# Minibinder variants against bacterial 3-ketoacyl-ACP reductase

The starting design is a 92-residue minibinder that rests two helices against a bacterial 3-ketoacyl-ACP reductase.

Target sequence: MELKDKVVLITGSSSGIGKAAALKFAQEKAKVVVHYKTNKTGAQLTVDEMKNWGAEVIAVQADVVKPHEVKRLFSEVLKAFGTLDVLINNAGLAKPKPFLEITRDDLAEEFDKNFFSMVYSCQEAARIMQKKDSGKIINVSSICGLTGCTSILTFTSARSAVTGFTKALAKILAPNIMVNAVAPGFTLTRFWDKMTDKEVKELLDSTLSKKWVTAEEIADTFIYLTKNDSVTGQVIVVDGGYTTNI

Starting binder: GKEKIKEIIQLIEEAVSDIAIALELEIRRLEHNQKKLKAFVDNGLVDSGNGKKKYDEMVDRIAKTKRVIKKLKKLLKEAQDRLAAKEEELAQ

A model of the two together, with the target as the first chain:
Amino acid sequence: MELKDKVVLITGSSSGIGKAAALKFAQEKAKVVVHYKTNKTGAQLTVDEMKNWGAEVIAVQADVVKPHEVKRLFSEVLKAFGTLDVLINNAGLAKPKPFLEITRDDLAEEFDKNFFSMVYSCQEAARIMQKKDSGKIINVSSICGLTGCTSILTFTSARSAVTGFTKALAKILAPNIMVNAVAPGFTLTRFWDKMTDKEVKELLDSTLSKKWVTAEEIADTFIYLTKNDSVTGQVIVVDGGYTTNI
Amino acid sequence: GKEKIKEIIQLIEEAVSDIAIALELEIRRLEHNQKKLKAFVDNGLVDSGNGKKKYDEMVDRIAKTKRVIKKLKKLLKEAQDRLAAKEEELAQ
């Protein structure tokens, strides 16, 4: 898929990986929908940065764990740009909790944030993309969903479901809609600023690359998957070799 | 206002998530390195060739990983405390 004038929705794009992806798609001259739940300031900064390049961009507030708000989000995409070509399901967060303290409500919350919201957005995207027999869906997973993370068991469980869901949806939406997942490893964020250079180096010794995975490198992987019409049903790990080195 | 408090809460939740993932991965690294050291000692390798130097390097690596884990636990606790305080502020 050539990206110029394509319409791209990225959930959780007020910060981090989602922001980096929004900027990269704007550099490809795509029309970008920035999404946020509560970080209005971060979403506006992301929009302003892209507008300084002359990009076509809007920001839309939605709580994507609520199906009616997901429908409204996609309605705003259609109102602004008339279609959707690329969905990146990036929203989600891990919440640590000891195994014996996990409640039913903890499970429900983590699955809502890290899996069900992705399903709702995929349903709305598919309705648009099937009408034109074209589209790309990228689901953000985690290396935790592949290797098992014990202190964030509910997040691990929800992100494990992304693998099976992605493979099945790729079959359902074939041949003209591509569906893939990206599993990030350690990614540079502002909160690592509280660690010393020595502490950061010791953490990075667990990778083969000995470097942070940058938000920009994850975004480059999204660009690759949208441009390559022969990749579907795949889980692409971007972790500097961390999961290979353990 | 309350809208800004909600924005700050989201940012702290992101920090909690990032720190928790890193902490989990480093705990797993520690366990692996400890098993490796135990096997090295149990197989009698400390007294062979460069064995003492390798033993000292493994011990040092384990100590470094423990320091990273301690720092990550501290950062997680601080972030969780800030989150609780901001959630209380929002409820007022």
């Amino acid at each position: 898929m050539e990206l110029k004038d394509k319409v791209v929705l990225i959930t959780g794009s007020s910060s981090g990986i989602g922001k980096a992806a929004a900027l990269k798609f704007a550099q490809e001259k795509a029309k970008v929908v920035v999404h946020y739940k509560t970080n209005k300031t971060g979403a506006q900064l992301t929009v302003d940065e892209m507008k300084n390049w002359g990009a076509e961009v809007i920001a839309v507030q939605a709580d994507v764990v609520k199906p009616h708000e997901v429908k409204r989000l996609f309605s705003e995409v259609l109102k602004a740009f008339g279609t959707l070509d690329v969905l990146i399901n990036n929203a989600g967060l891990a919440k640590p909790k000891p195994f014996l303290e996990i409640t039913r409500d903890d499970l429900a919350e983590e699955f809502d944030k890290n899996f069900f919201s992705m399903v709702y957005s995929c349903q709305e995207a598919a309705r648009i993309m099937q009408k034109k027999d074209s589209g790309k869906i990228i689901n953000v997973s985690s290396i935790c969903g592949l290797t098992g993370c014990t202190s964030i068991l509910t997040f691990t469980s929800a992100r494990s479901a992304v693998t099976g869901f992605t493979k099945a949806l790729a079959k359902i939406l074939a041949p003209n809609i591509m569906v893939n997942a990206v599993a990030p490893g350690f990614t540079l964020t502002r909160f690592w600023d509280k660690m010393t250079d020595k502490e950061v180096k010791e953490l990075l010794d667990s990778t083969l690359s000995k470097k942070w995975v940058t938000a920009e490198e994850i975004a480059d992987t999204f660009i690759y998957l949208t441009k390559n019409d022969s990749v579907t049903g795949q889980v692409i790990v971007v972790d500097g070799g961390y999961t290979t080195n353990i | 206002g309350k809208e800004k408090i909600k924005e700050i809460i989201q940012l702290i939740e992101e920090a909690v998530s990032d720190i928790a993932i890193a902490l989990e991965l480093e705990i797993r690294r520690l366990e692996h390195n400890q098993k490796k050291l135990k096997a090295f000692v149990d197989n009698g390798l400390v007294d062979s060739g460069n064995g003492k130097k390798k033993y000292d390097e493994m011990v040092d690596r384990i100590a470094k990983t423990k320091r990273v884990i301690k720092k990550l636990k501290k950062l997680l606790k601080e972030a969780q405390d800030r989150l609780a305080a901001k959630e209380e502020e929002l409820a007022q």

Helix 1 supplies most of the interface, running from target T38 past F186 and W192 to S206. Helix 2 lies along the target stretch from K194 to L203. Nothing here has been made or assayed; all structures and outcomes are computed. Each mutant is built on and compared with the incumbent, the best design so far.

## The target surface from T189 to S206

If D18F is introduced, the predicted verdict for binding is impairment. Binder D18 hydrogen-bonds to target T189, whereas phenylalanine can only lean against T189 and F191. The lost bond probably outweighs both the ring's contacts and those gained by binder L25 and E26. D18 stays.

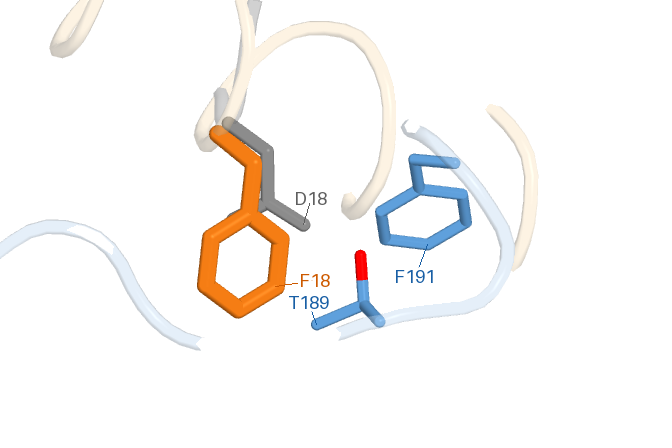
D18F beside target T189 and F191, with the old side chain gray, the new one orange and target residues blue. These views use one predicted model apiece and draw its polar contacts as dashes; only those that persist from model to model count as bonds in the text.

Per the calculation, K64L appears to be neutral. Leucine keeps the lysine's contact with target E202 and adds target K198. The salt bridge to E202 passes from binder R67 to binder R29, which suggests a reshuffle with little net benefit. The replacement is not kept.

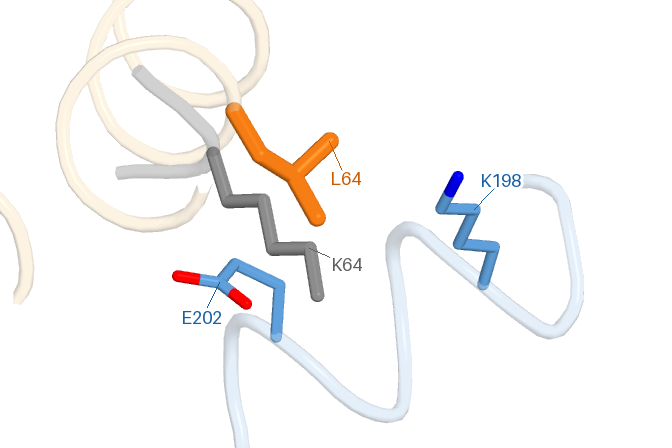
K64L beside target K198 and E202.

R29Y in the binder is predicted to strengthen binding greatly. Arginine touches target S206 and hydrogen-bonds to its backbone. Tyrosine lies against both target D205 and S206, bonding to the backbone and side chain of D205, and binder H32 gains contact with target I246. A rigid ring with a hydroxyl tip plausibly suits this polar stretch of helix better than a flexible chain. This mutant becomes the incumbent.

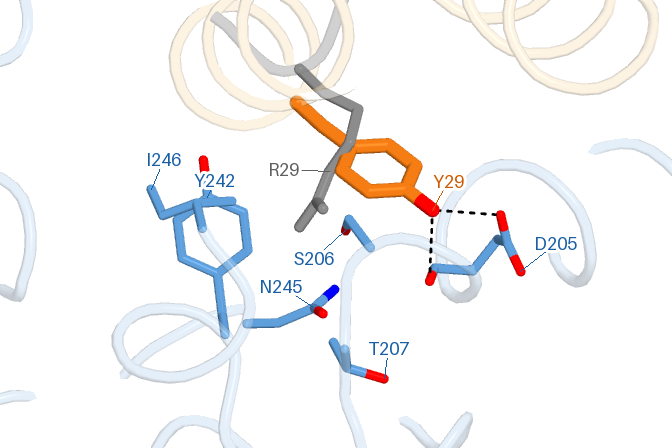
R29Y among target D205, S206, Y242, N245 and I246.

## The target's C-terminus and the region around F191

With H32I and L75D in place, the binder is predicted to underperform the incumbent by a wide margin. Isoleucine still touches target I246 but cannot make the histidine's hydrogen bond to the target N245 backbone. Aspartate only grazes target F191, where leucine rests against it, and binder A15 loses that ring too. Either the missing bond or a charge beside a nonpolar surface could be responsible. Both replacements are dropped.

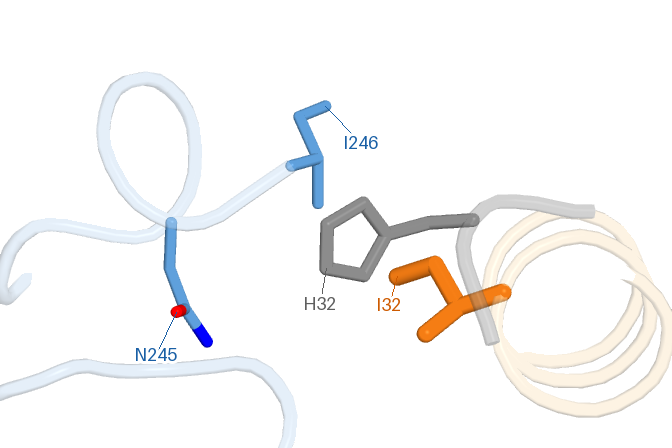
H32I beside target N245 and I246.

When E14K is introduced, the modelled complex is weaker. Lysine preserves contact with target L93 but gives up the glutamate's hydrogen bond to target S15. New bonds from binder Q10 to target T38 and N39 do not make up the difference. The serine may prefer a hydrogen-bond acceptor, which lysine's side chain is not, and E14 stays.

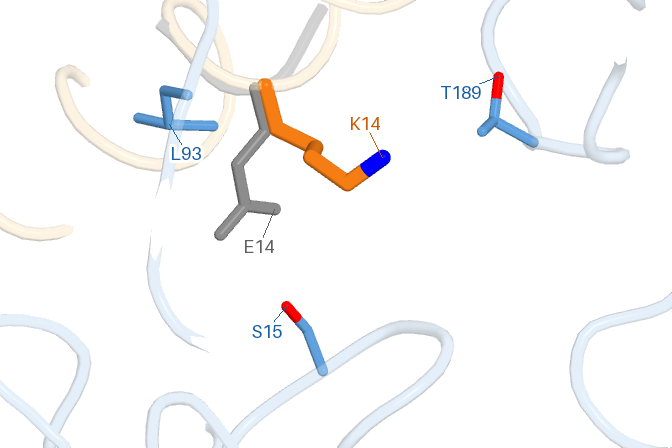
E14K among target S15, L93 and T189.

If L72V is introduced, the expected result is essentially no change in binding. Leucine sits against target W192, while the shorter valine only brushes W192 and M195. Binder K71 and L75 pick up contact with M195, perhaps offsetting losses that include the bond from binder D18 to target T189. The incumbent stands.

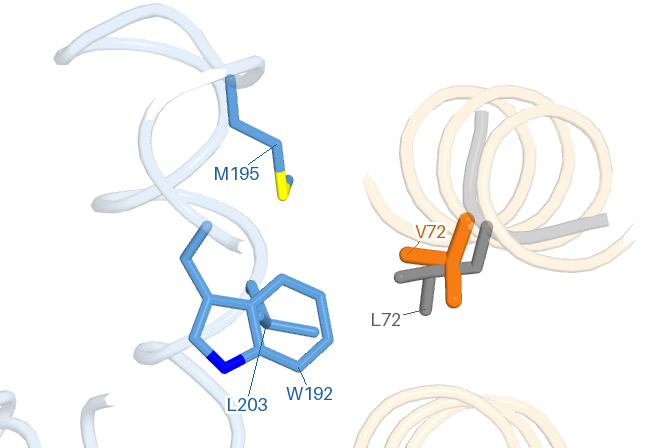
L72V among target W192, M195 and L203.

## The start of helix 1

Per the model, E7T together with I19Y appears neutral. Threonine trades the glutamate's hydrogen bonds with target K40 and T41 for a bond to the target T38 backbone. Tyrosine keeps the isoleucine's contact with target F191, bonds to its backbone and reaches target W192. The effects may each be small or may cancel, and neither replacement is kept.

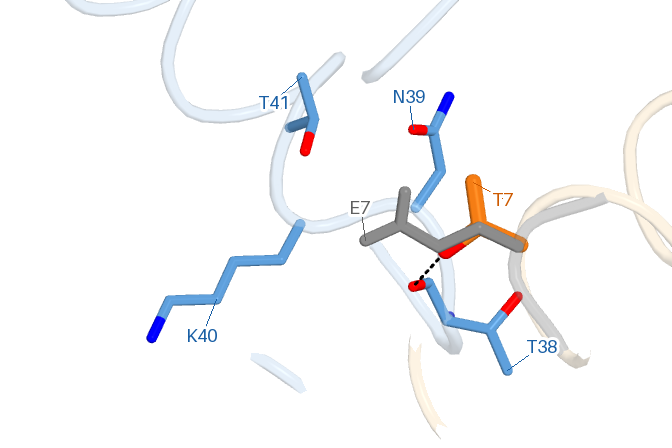
E7T beside target T38, N39, K40 and T41.

E7Q in the binder leaves predicted binding about as it is. Glutamine retains the contact with target N39 and the hydrogen bonding to target T41, but loses the bond to the target K40 backbone. The negative charge therefore seems dispensable here, though the incumbent keeps E7.

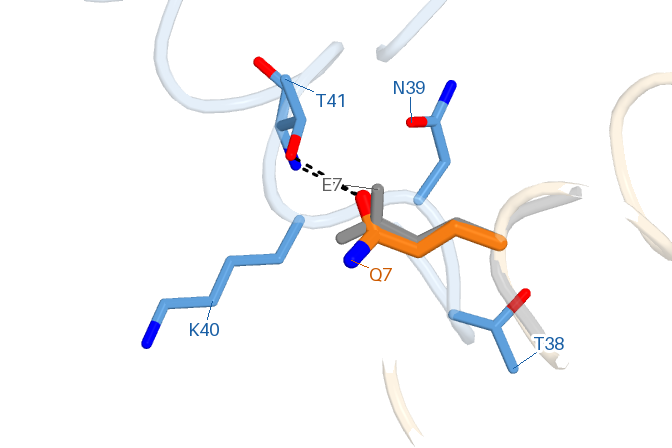
E7Q beside target T38, N39, K40 and T41.

## The flanks of the interface

With A15E and R28Q in place, the binder outperforms the incumbent in predicted binding. Glutamate keeps the alanine's contact with target F191 and adds a salt bridge to target K194. Glutamine preserves the arginine's bond to the target G148 backbone and gains one to target T147, while losing contact with target I246. Either new polar pairing could explain the gain, since neither replacement is tried alone. Both are carried forward.

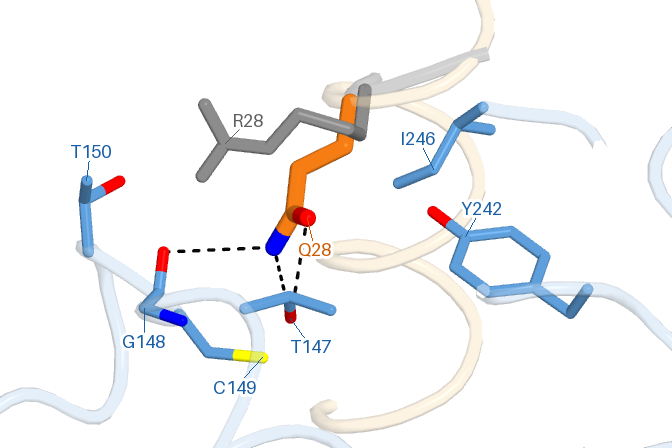
R28Q among target T147, G148, Y242 and I246.

When L11F is introduced, the computed complex is about as tight as before. Leucine is at the limit of its reach to target N39, R190 and F191, and phenylalanine settles against N39. Meanwhile target F191 swaps binder E14 and E15 for binder I19 and L72. The extra bulk seems only to redistribute contacts, and L11 stays.

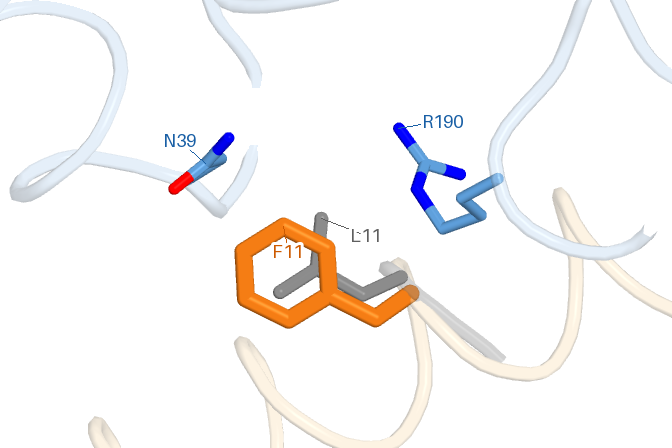
L11F beside target N39 and R190.

If K71Q is introduced, the forecast for binding is no real change. Glutamine still touches target E199 but loses the lysine's salt bridge to it, along with a hydrogen bond to the target K194 backbone. These links may be worth little because water competes for the same groups. The incumbent stands.

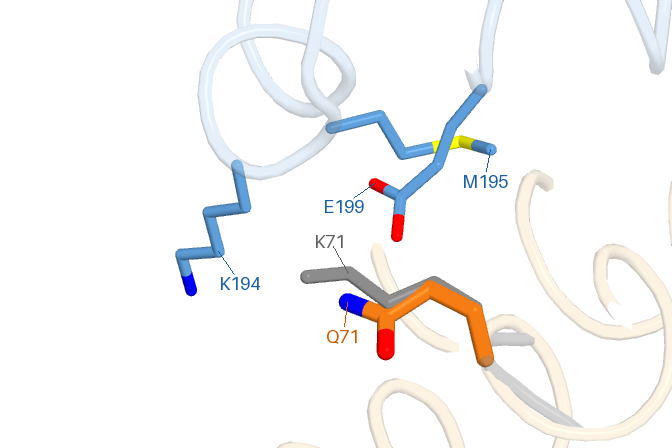
K71Q among target K194, M195 and E199.

Per the prediction, V16F with Y29K appears to compromise binding severely. Phenylalanine extends the valine's contact with target P96 to target K95. Lysine abandons the tyrosine's contact and hydrogen bonds with target D205, turning to target E202 for a salt bridge and a backbone bond. Given the earlier R29Y result, losing tyrosine is the likelier cause, although V16F may contribute. Neither is kept.

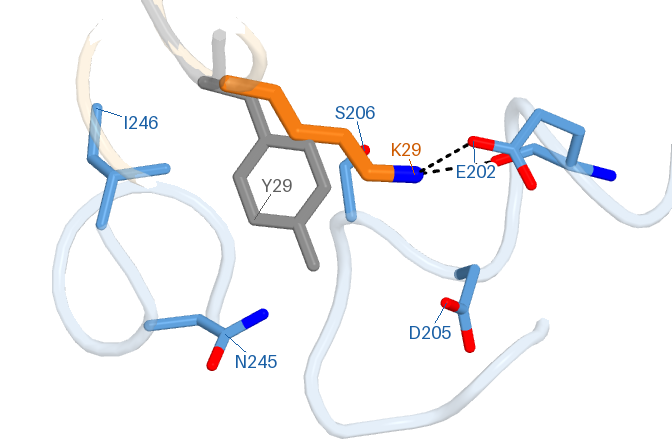
Y29K among target E202, D205, S206, N245 and I246.

## The C149 loop and the F186 patch

E24A in the binder strengthens predicted binding. Glutamate hydrogen-bonds to the side chains and backbones of target T150 and S151. Alanine gives all of that up and sits against target C149 and I152, while binder L25 gains contact with target C144 and C149. One reading is that stripping water from the carboxylate costs more than its bonds repay, and that a small side chain lets the helix fit more closely. This mutant becomes the incumbent.

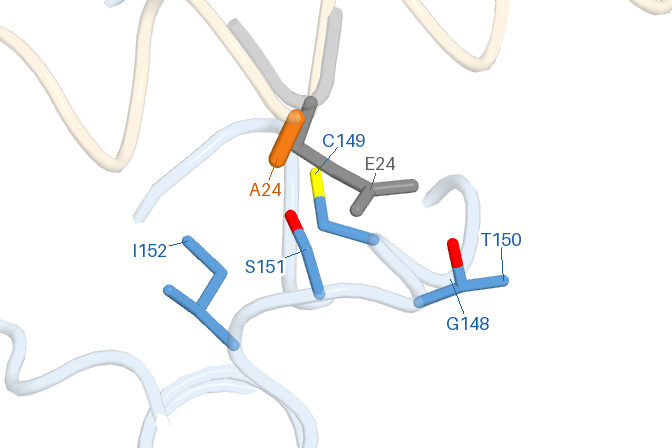
E24A against the target loop from G148 to I152.

With E26M in place, the binder is expected to roughly match the incumbent. Methionine keeps the glutamate's contact with target L203 and adds target F186, but binder Y29 no longer lies as closely against target D205. The gain and loss may balance, and E26 stays.

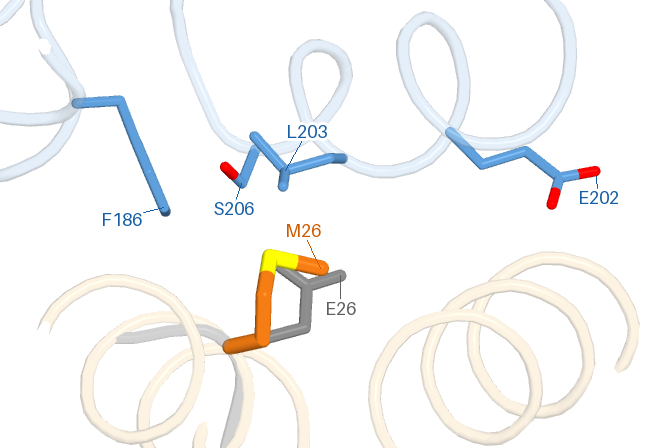
E26M among target F186, E202, L203 and S206.

When A22W is introduced, the predicted strength of the complex is little different. Alanine already meets target F186 and W192, and tryptophan reaches further to target L188 and W212. Binder D18 exchanges its bond to target T189 for a salt bridge with target R190, and binder E14 and E15 lose target F191. The ring fits, but perhaps at its neighbours' expense, and it is not kept.

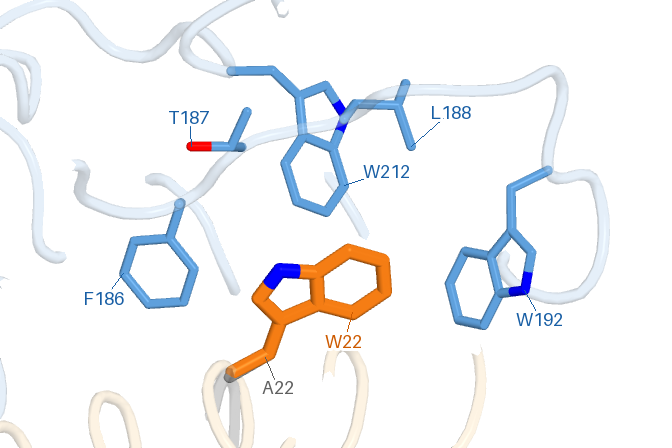
A22W among target F186, L188, W192 and W212.

## The whole interface

The best design carries A15E, E24A, R28Q and R29Y. It ranks far above the start in predicted binding, and its interface is modelled with confidence.

Final binder: GKEKIKEIIQLIEEEVSDIAIALALEIQYLEHNQKKLKAFVDNGLVDSGNGKKKYDEMVDRIAKTKRVIKKLKKLLKEAQDRLAAKEEELAQ

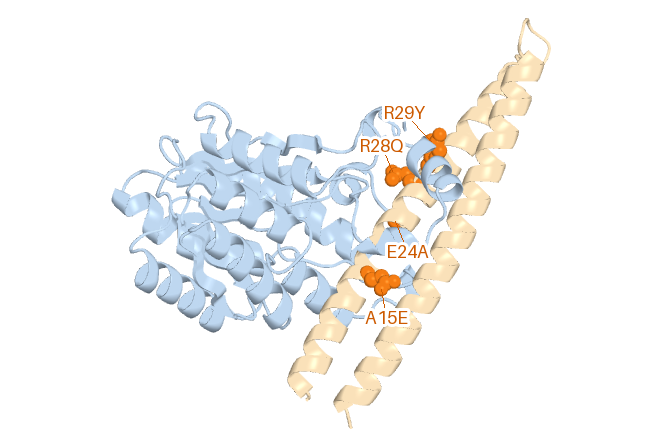
The final complex, with the target pale blue, the binder pale orange and side chains that differ from the start as orange spheres.

The predictions favor a helix with a nonpolar centre flanked by well-placed polar groups. In the centre, binder I21, A22, A24 and L25 cover target C149, I152, F155 and F186, although I21 and L25 are never varied. Alanine is preferred to glutamate at binder position 24, even at the price of hydrogen bonds.

The clearest preference is for tyrosine at binder position 29, facing target D205 and S206. The models also favor the acceptors E14 and D18 on the binder, opposite target S15 and T189. Binder E15 and Q28, facing target K194 and T147, are supported only as a pair.

The predictions argue against lysine at binder position 14, phenylalanine at 18, a return to a long basic side chain at 29, and H32I combined with L75D. The replacements tried at binder positions 7, 11, 22, 26, 64, 71 and 72, and at 19 alongside E7T, make little computed difference. These positions tolerate some variation, but the added bulk tried there brings no predicted gain.